Interviewer: The target is a PAS domain S-box protein from Bacteroidota, possibly just one domain of it: MIDLRESQRVKALLENSPENFEQIIEETSLAICVTNQHGNYSAVNENYLRLYGYERDEMIGASFLIVVPEDDQDRLQDLHDIFMKLKDEIMRNWEVKNKDGHTFTISADAGFSPDIMGQPHKVTFIWPDDESDQRRMRER

The starting nanobody, numbered sequentially along its chain, is: EVQLQASGGGLVQAGGSLRLSCAASRSISRILYDGWYRQAPGKQRELVASINGFDKITYPDSVKGRFAISRDNAENTVYLQMNSLKPEDTAVYYCNTELLNGRQFWGQGTQVTVSS

Computed backbone of the complex, before any changes:
């Protein structure tokens, strides 16, 4: 279960100092991604990379849908698009997939940032449900 | 708690039309989708129309051009206009609202029977 106090702490730091977002998103136990208005990755933290098994240059610029099972991709793109208009905080559970295609479950929280890189972004906070996935995220 | 009430089903001859209504007991915010689903005996429930929170509409090919979903936010009601009905459209029709957080509300089914 995601720690909403930790995600709220990071949201507050990002609100106060969006120019420091790269350092802010690294100083947490959560996996974090930052997507632009289209759902393309602008930034990810190291926990996110380890959790999903991608290198940073494979993710930046790619659609977040690469971690979404094919049957859910239209739904999650719709959710992203609606979030970017409503800017509501959302907590929801998902089935996701890593680079090897292995599926696992996560809990996620999201926040809106108007000013990372001078542009609107969705910031997604992720905690995997299974302890084995949590250990993988922390190692290396 | 929100309750959805589906109505408008009935018996109609092939080529006919029906309009289904789904009234919510109160206004609903943070909608991801309003939708209509159907289930024929021995088949899985399938989507027949959806409209998202910003009026993006989706139909499967089996009903595209014949069915039209619409939403009246002032009346808290979602409609399904069904035209050019075929015997294979015979099913129980259910309305559904899914919220951004994944919570769903389902209406009771309304039977649509299309005779050849």
């Amino acid at each position: 279960m995601i720690d909403l106090r930790e995600s709220q702490r990071v949201k507050a730091l990002l609100e106060n100092s969006p120019e420091n977002f790269e350092q802010i998103i690294e100083e947490t136990s959560l996996a974090i991604c930052v997507t632009n208005q289209h759902g393309n990755y602008s930034a990810v933290n190291e926990n996110y990379l380890r959790l999903y098994g991608y290198e940073r240059d494979e993710m930046i610029g790619a659609s977040f849908l690469i971690v979404v099972p094919e049957d859910d991709q239209d739904r999650l793109q719709d959710l992203h698009d609606i979030f970017m208009k409503l800017k509501d905080e959302i907590m929801r559970n998902w089935e996701v997939k890593n680079k090897d295609g292995h599926t696992f479950t996560i809990s996620a929280d999201a926040g809106f940032s108007p000013d990372i890189m001078g542009q609107p972004h969705k910031v997604t906070f992720i905690w995997p449900d299974d302890e084995s996935d949590q250990r993988r995220m922390r190692e290396r | 708690e929100v309750q959805l009430q589906a109505s408008g089903g009935g018996l109609v001859q092939a080529g006919g039309s029906l309009r289904l209504s789904c009234a919510a007991s109160r206004s609903i915010s943070r909608i991801l989708y309003d939708g209509w689903y159907r289930q024929a005996p021995g088949k899985q429930r399938e989507l027949v129309a959806s409209i998202n929170g910003f009026d993006k509409i989706t139909y499967p090919d089996s009903v595209k051009g014949r069915f039209a979903i619409s939403r009246d936010n002032a009346e808290n009601t979602v409609y399904l206009q069904m035209n050019s009905l075929k015997p294979e459209d015979t099913a129980v029709y259910y309305c559904n609202t899914e919220l951004l957080n994944g919570r769903q509300f389902w209406g009771q089914g309304t039977q649509v029977t299309v005779s050849s």

Designer: All structures and binding effects here are inferred by computation, not observed.

Interviewer: What does changing Gly53 to Tyr in the nanobody's CDR2 do?

Designer: Predicted affinity rises. Glycine only grazes the target's Ile82, whereas tyrosine rests against both Ile82 and Leu86, probably covering this greasy helix surface better. Nearby, the binder's Phe54 trades target Leu86 for Asp81, while Leu32 and Asn52 lose their packing on target Asp78 and Ile82, respectively. Tyr53 is carried forward.

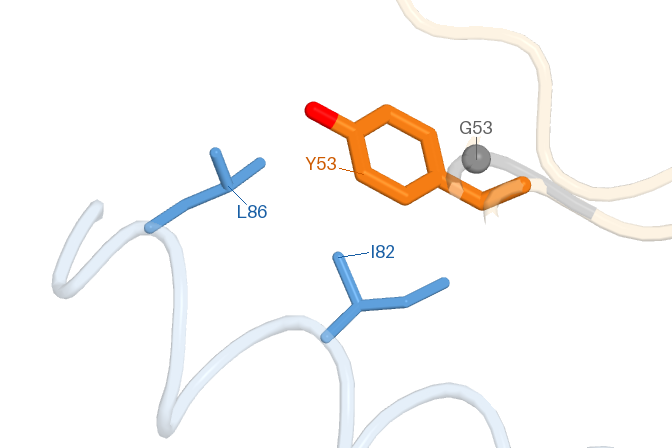
Gly53 to Tyr beside target Ile82 and Leu86, with the old side chain gray, the new one orange and target residues blue. The close-ups each come from a single predicted structure, whose polar contacts are dashed; some don't hold up in repeat predictions, and the text doesn't count them.

Interviewer: What about Tyr53 to Asp and Phe54 to Trp, plus Leu100 to Gln in CDR3?

Designer: Together they are expected to hurt badly. All three original residues touch the target's Ile82, and the variant has no reliable placement. Putting charged and polar groups on a hydrophobic patch may be costly, but no one change can be blamed.

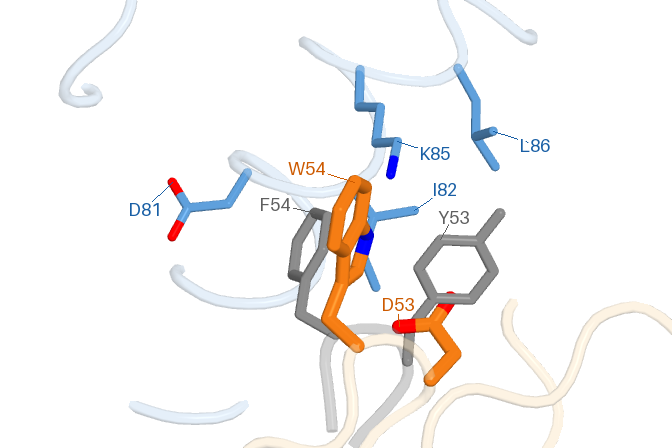
Phe54 to Trp and Tyr53 to Asp, laid onto the earlier pose, with target Asp81, Ile82, Lys85 and Leu86.

Interviewer: And Tyr33 to Trp in CDR1, with Leu99 to Tyr and Asn101 to Thr in CDR3?

Designer: Predicted affinity falls sharply. Tyr33 lies against the target's Arg75 and Asp78 and hydrogen-bonds to the latter, while the other two only brush target Arg92. Tryptophan lacks the hydroxyl, which may matter, though the new binding geometry is too uncertain to tell.

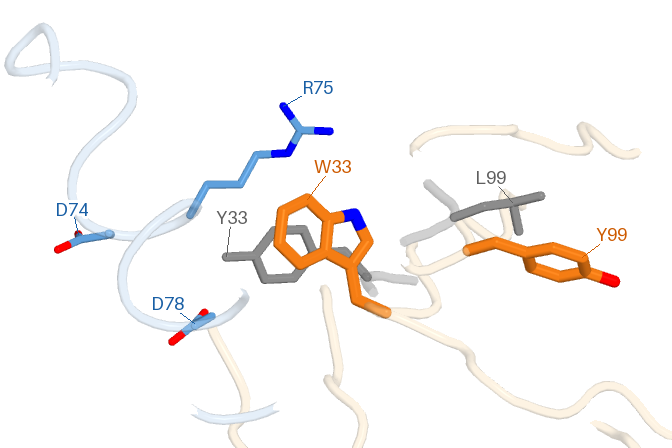
Tyr33 to Trp and Leu99 to Tyr, with target Asp74, Arg75 and Asp78.

Interviewer: How does Glu98 to Tyr in CDR3 fare alone?

Designer: It is expected to hurt a great deal. Glu98 forms a salt bridge with the target's Arg75, which neutral tyrosine cannot do. No dependable pose emerges, suggesting that this charge pair helps position the nanobody.

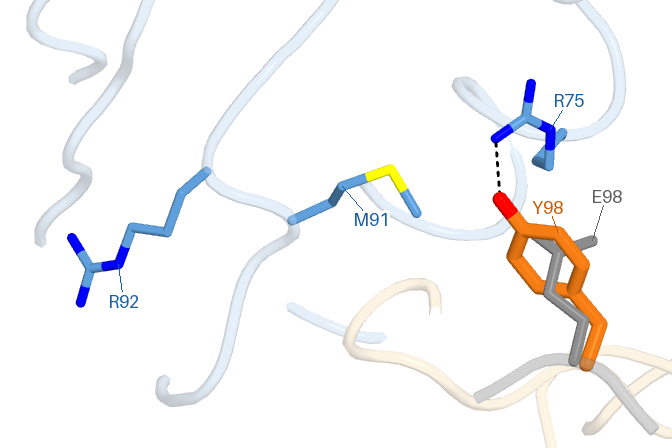
Glu98 to Tyr, with target Arg75, Met91 and Arg92.

Interviewer: Suppose we take Tyr33 to Ile, Leu99 to Ile and Asn101 to Ser.

Designer: Predicted affinity falls a long way. Ile33 makes no lasting contact, giving up tyrosine's packing and hydrogen bond, and the binder's Phe54 comes off target Lys85. Positions 99 and 101 still just skim target Arg92, so position 33 is the likeliest cause.

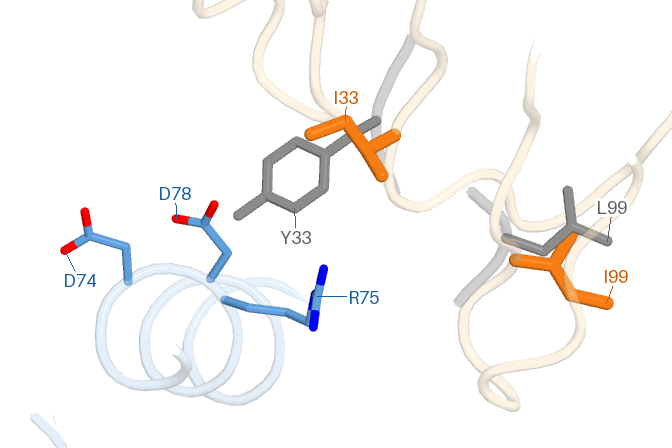
Tyr33 to Ile and Leu99 to Ile, with target Asp74, Arg75 and Asp78.

Interviewer: What happens with just Tyr53 to Lys?

Designer: That is expected to hurt severely. Lysine still reaches the target's Leu86 but leaves Ile82. The binder's Leu32 picks up Ile82, and Phe54 moves from target Asp81 to Leu86, apparently without compensating. A flexible, charged chain seems a poor substitute for a broad ring here.

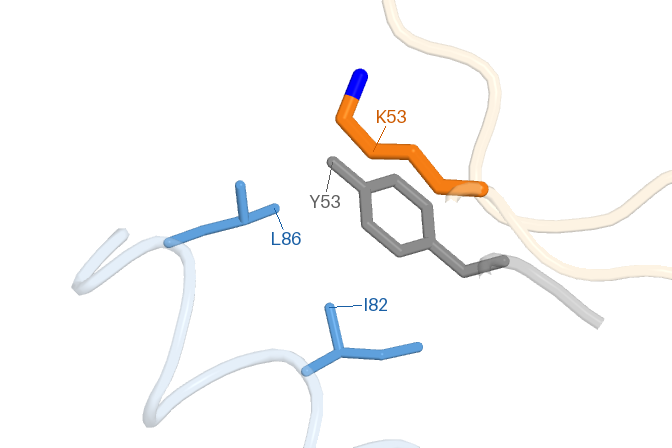
Tyr53 to Lys, with target Ile82 and Leu86.

Interviewer: How about Tyr33 to Arg, Asn52 to Ser and Tyr53 to Arg?

Designer: There is a steep fall in predicted affinity. Asn52 has only a glancing contact with target Asp78, but the tyrosines sit against two parts of the target helix, Arg75/Asp78 and Ile82/Leu86. Losing both rings could explain why the model cannot place this variant with confidence.

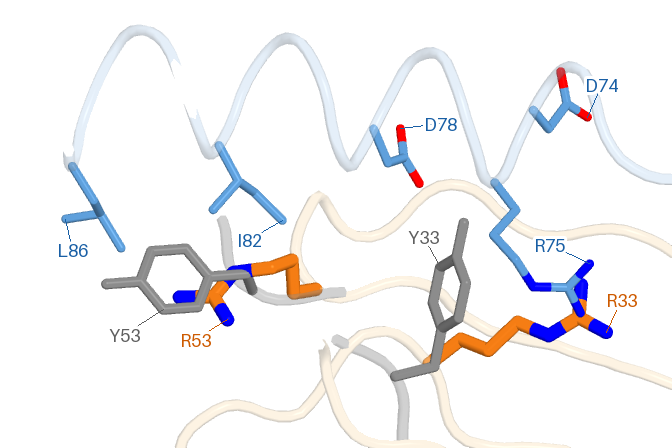
Tyr33 to Arg and Tyr53 to Arg, with target Asp74, Arg75, Asp78, Ile82 and Leu86.

Interviewer: And Tyr33 to Arg and Asn52 to Ser with Asp55 to Gly?

Designer: This set is also expected to hurt badly. Arg33 merely grazes the target's Arg75, a like charge, and loses the hold on Asp78. Ser52 brushes target Asp78 as asparagine does, and position 55 stays out of contact. That points toward the missing Tyr33, without isolating it.

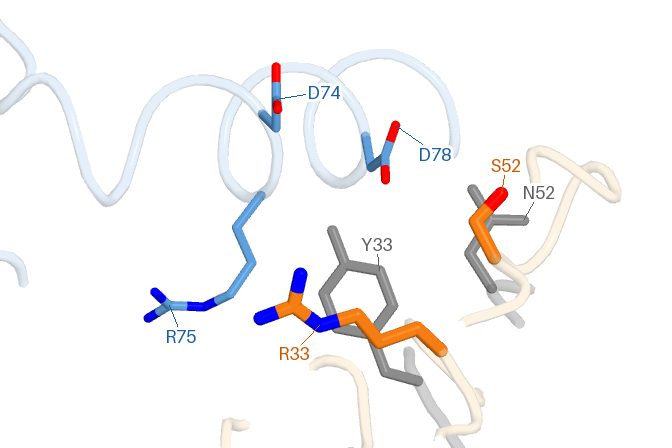
Tyr33 to Arg and Asn52 to Ser, with target Asp74, Arg75 and Asp78.

Interviewer: What comes of Phe54 to Glu, Glu98 to Tyr and Leu99 to Tyr?

Designer: Predicted affinity falls heavily, and the pose is unresolved. The design gives up the phenyl ring lying across target Asp81, Ile82 and Lys85, and the salt bridge to Arg75. Tyr98 is already damaging alone, so we learn little about the other two.

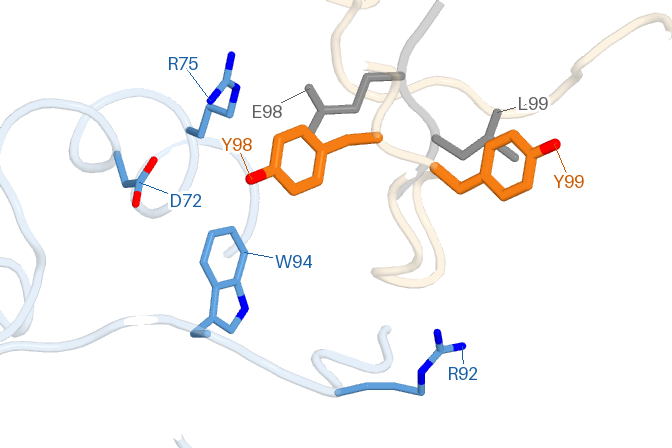
Glu98 to Tyr and Leu99 to Tyr, with target Asp72, Arg75, Arg92 and Trp94.

Interviewer: Take Asn52 to His, Phe54 to Tyr and Leu100 to Ile.

Designer: These are expected to hurt greatly, although two are chemically modest. Leu100 touches the target's Ile82, and its backbone hydrogen-bonds to Arg92. Isoleucine branches nearer the backbone and might disturb that arrangement, but without a trustworthy pose the contacts cannot explain the result.

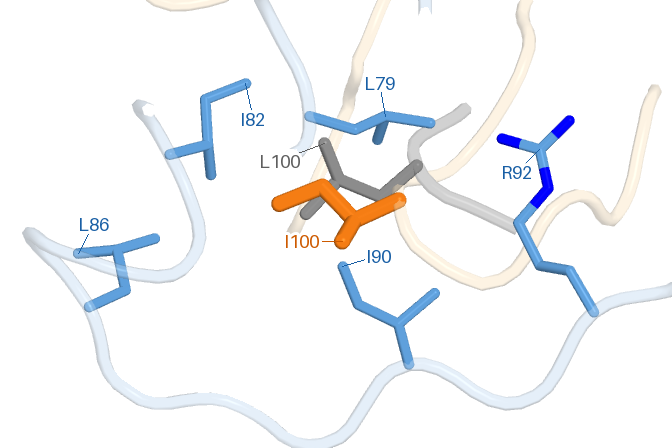
Leu100 to Ile, with target Leu79, Ile82, Leu86, Ile90 and Arg92.

Interviewer: What if Phe54 to Tyr comes with Glu98 to Lys and Gly102 to Leu?

Designer: Predicted affinity falls sharply, with no convincing placement. Lys98 puts a positive charge where glutamate pairs with target Arg75, so repulsion is plausible. The added hydroxyl at 54, or the bulk at 102, where glycine skims target Arg92, could also contribute.

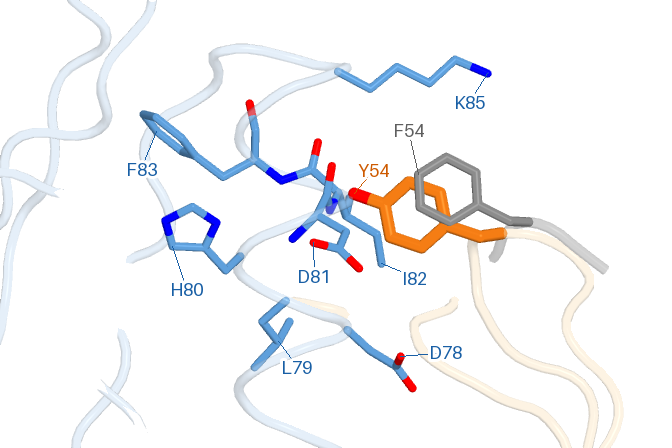
Phe54 to Tyr, laid onto the earlier pose, with target residues including Asp81, Ile82 and Lys85.

Interviewer: And Tyr33 to His, Tyr53 to His and Leu100 to Ile?

Designer: The combination is expected to hurt substantially. Histidine is smaller and more polar than tyrosine, so it may neither reach target Asp78 nor cover Ile82 and Leu86 as well. The geometry is uncertain, and Ile100 could share the blame.

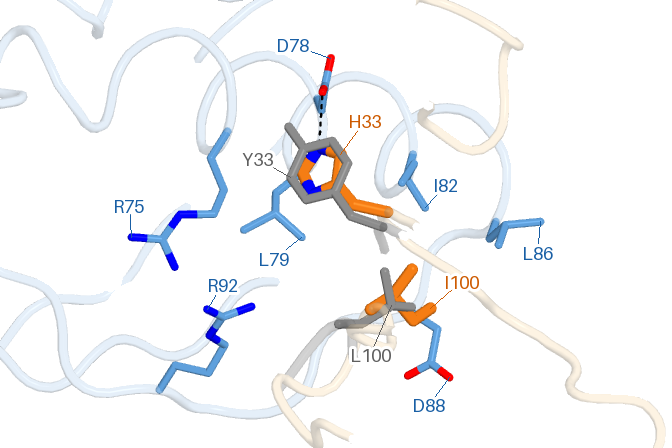
Leu100 to Ile and Tyr33 to His, with target residues including Arg75, Asp78, Ile82 and Arg92.

Interviewer: What about Ile28 to Leu in CDR1, Thr58 to Lys in CDR2 and Leu100 to Ser?

Designer: Predicted affinity rises. Position 100 exchanges packing on the target's Ile82 for a hydrogen bond to Asp88, a natural partner for a hydroxyl. The binder's Leu32 now meets Ile82, and Arg30 settles against target Leu86 and hydrogen-bonds to its backbone. Lys58 just reaches target Asp74, which threonine does not, while position 28 stays clear. Credit belongs to the group, and all three changes join the best design so far.

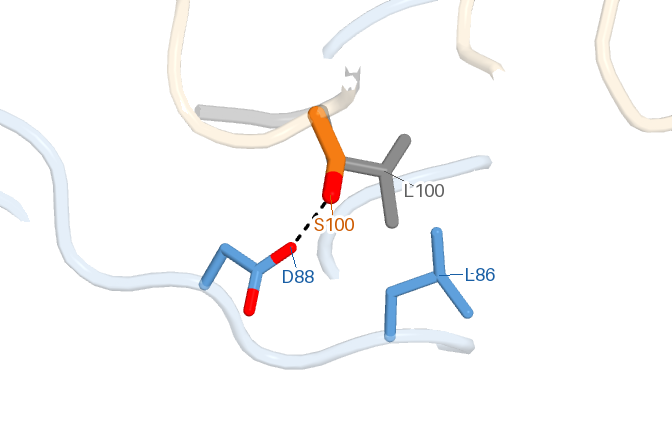
Leu100 to Ser, with the old binder laid onto the new pose, beside target Leu86 and Asp88.

Interviewer: From there, what does Tyr33 to Lys do?

Designer: It is expected to hurt badly. Tyrosine's packing and hydrogen bond with target Asp78 give way to a positive charge near Arg75. The binder's Lys56 also loses its salt bridge to Asp78, and the Arg30 bond to target Leu86 and Phe54 contact with target Lys85 disappear. New links, including Asn52 to target Asp78 and Lys58 to target Asp74, do not make up for this. Here the change at 33 alone accounts for the loss.

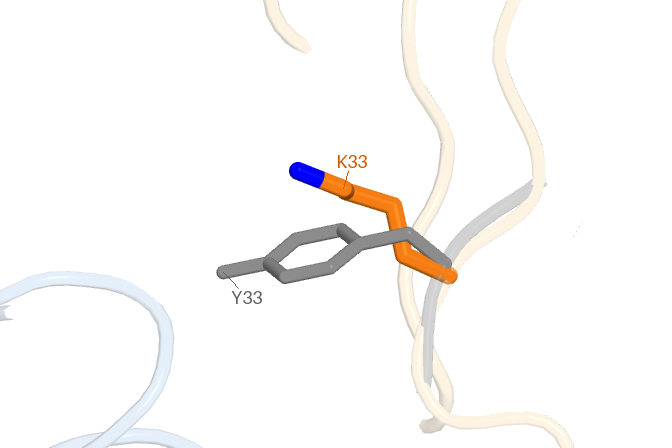
Tyr33 to Lys, with the old binder laid onto the new pose and no target residue near enough to draw.

Interviewer: And Asp55 to Gly, Asn101 to Ser and Arg103 to Ala?

Designer: They are expected to help, and they are kept. Positions 55 and 103 have no stable target contact before or after. Asn101 brushes the target's Asp88 and Ile90, and serine only Ile90. These contacts do not explain the gain.

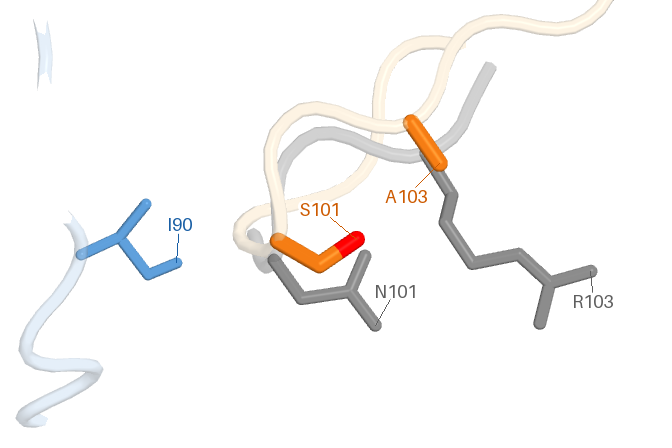
Asn101 to Ser and Arg103 to Ala, with target Ile90.

Interviewer: Which design is best overall?

Designer: That one, carrying Leu28, Tyr53, Gly55, Lys58, Ser100, Ser101 and Ala103. Its predicted affinity is far above the start's, and its interface is modelled with confidence: EVQLQASGGGLVQAGGSLRLSCAASRSLSRILYDGWYRQAPGKQRELVASINYFGKIKYPDSVKGRFAISRDNAENTVYLQMNSLKPEDTAVYYCNTELSSGAQFWGQGTQVTVSS

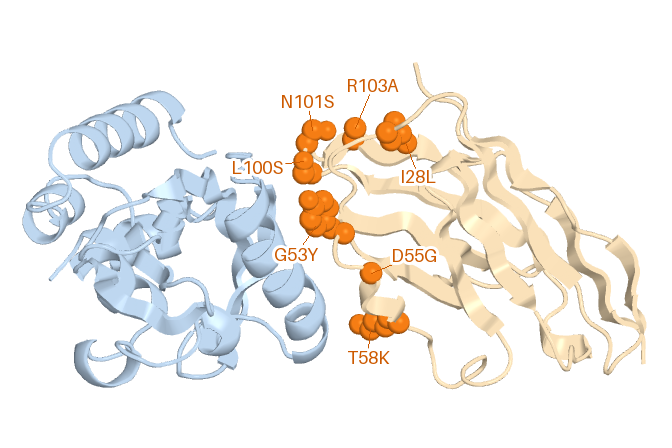
The final complex, with the target pale blue, the binder pale orange and side chains that differ from the start as orange spheres.

Interviewer: So what does this target want from a binder?

Designer: The predictions favor hydrophobic cover for its helix, surrounded by matching polar groups. The binder's Tyr53 and Phe54 lay rings over the target surface from Asp81 to Leu86, and Leu32 meets target Leu79 and Ile82. Position 33 favors tyrosine, which both packs against and hydrogen-bonds to target Asp78.

Around that core, an acid at 98 pairs with target Arg75, while the binder's Arg30, Lys56 and Lys58 pair with target Asp88, Asp78 and Asp74, respectively. A small hydroxyl side chain fits at 100, bonding to target Asp88 while its backbone holds Arg92.

The predictions argue against positive charge at 33 or 53 and against removing the acid at 98, each supported by a single change. Every design that replaces Phe54 also fares poorly, but always alongside other changes, so that warning is less certain.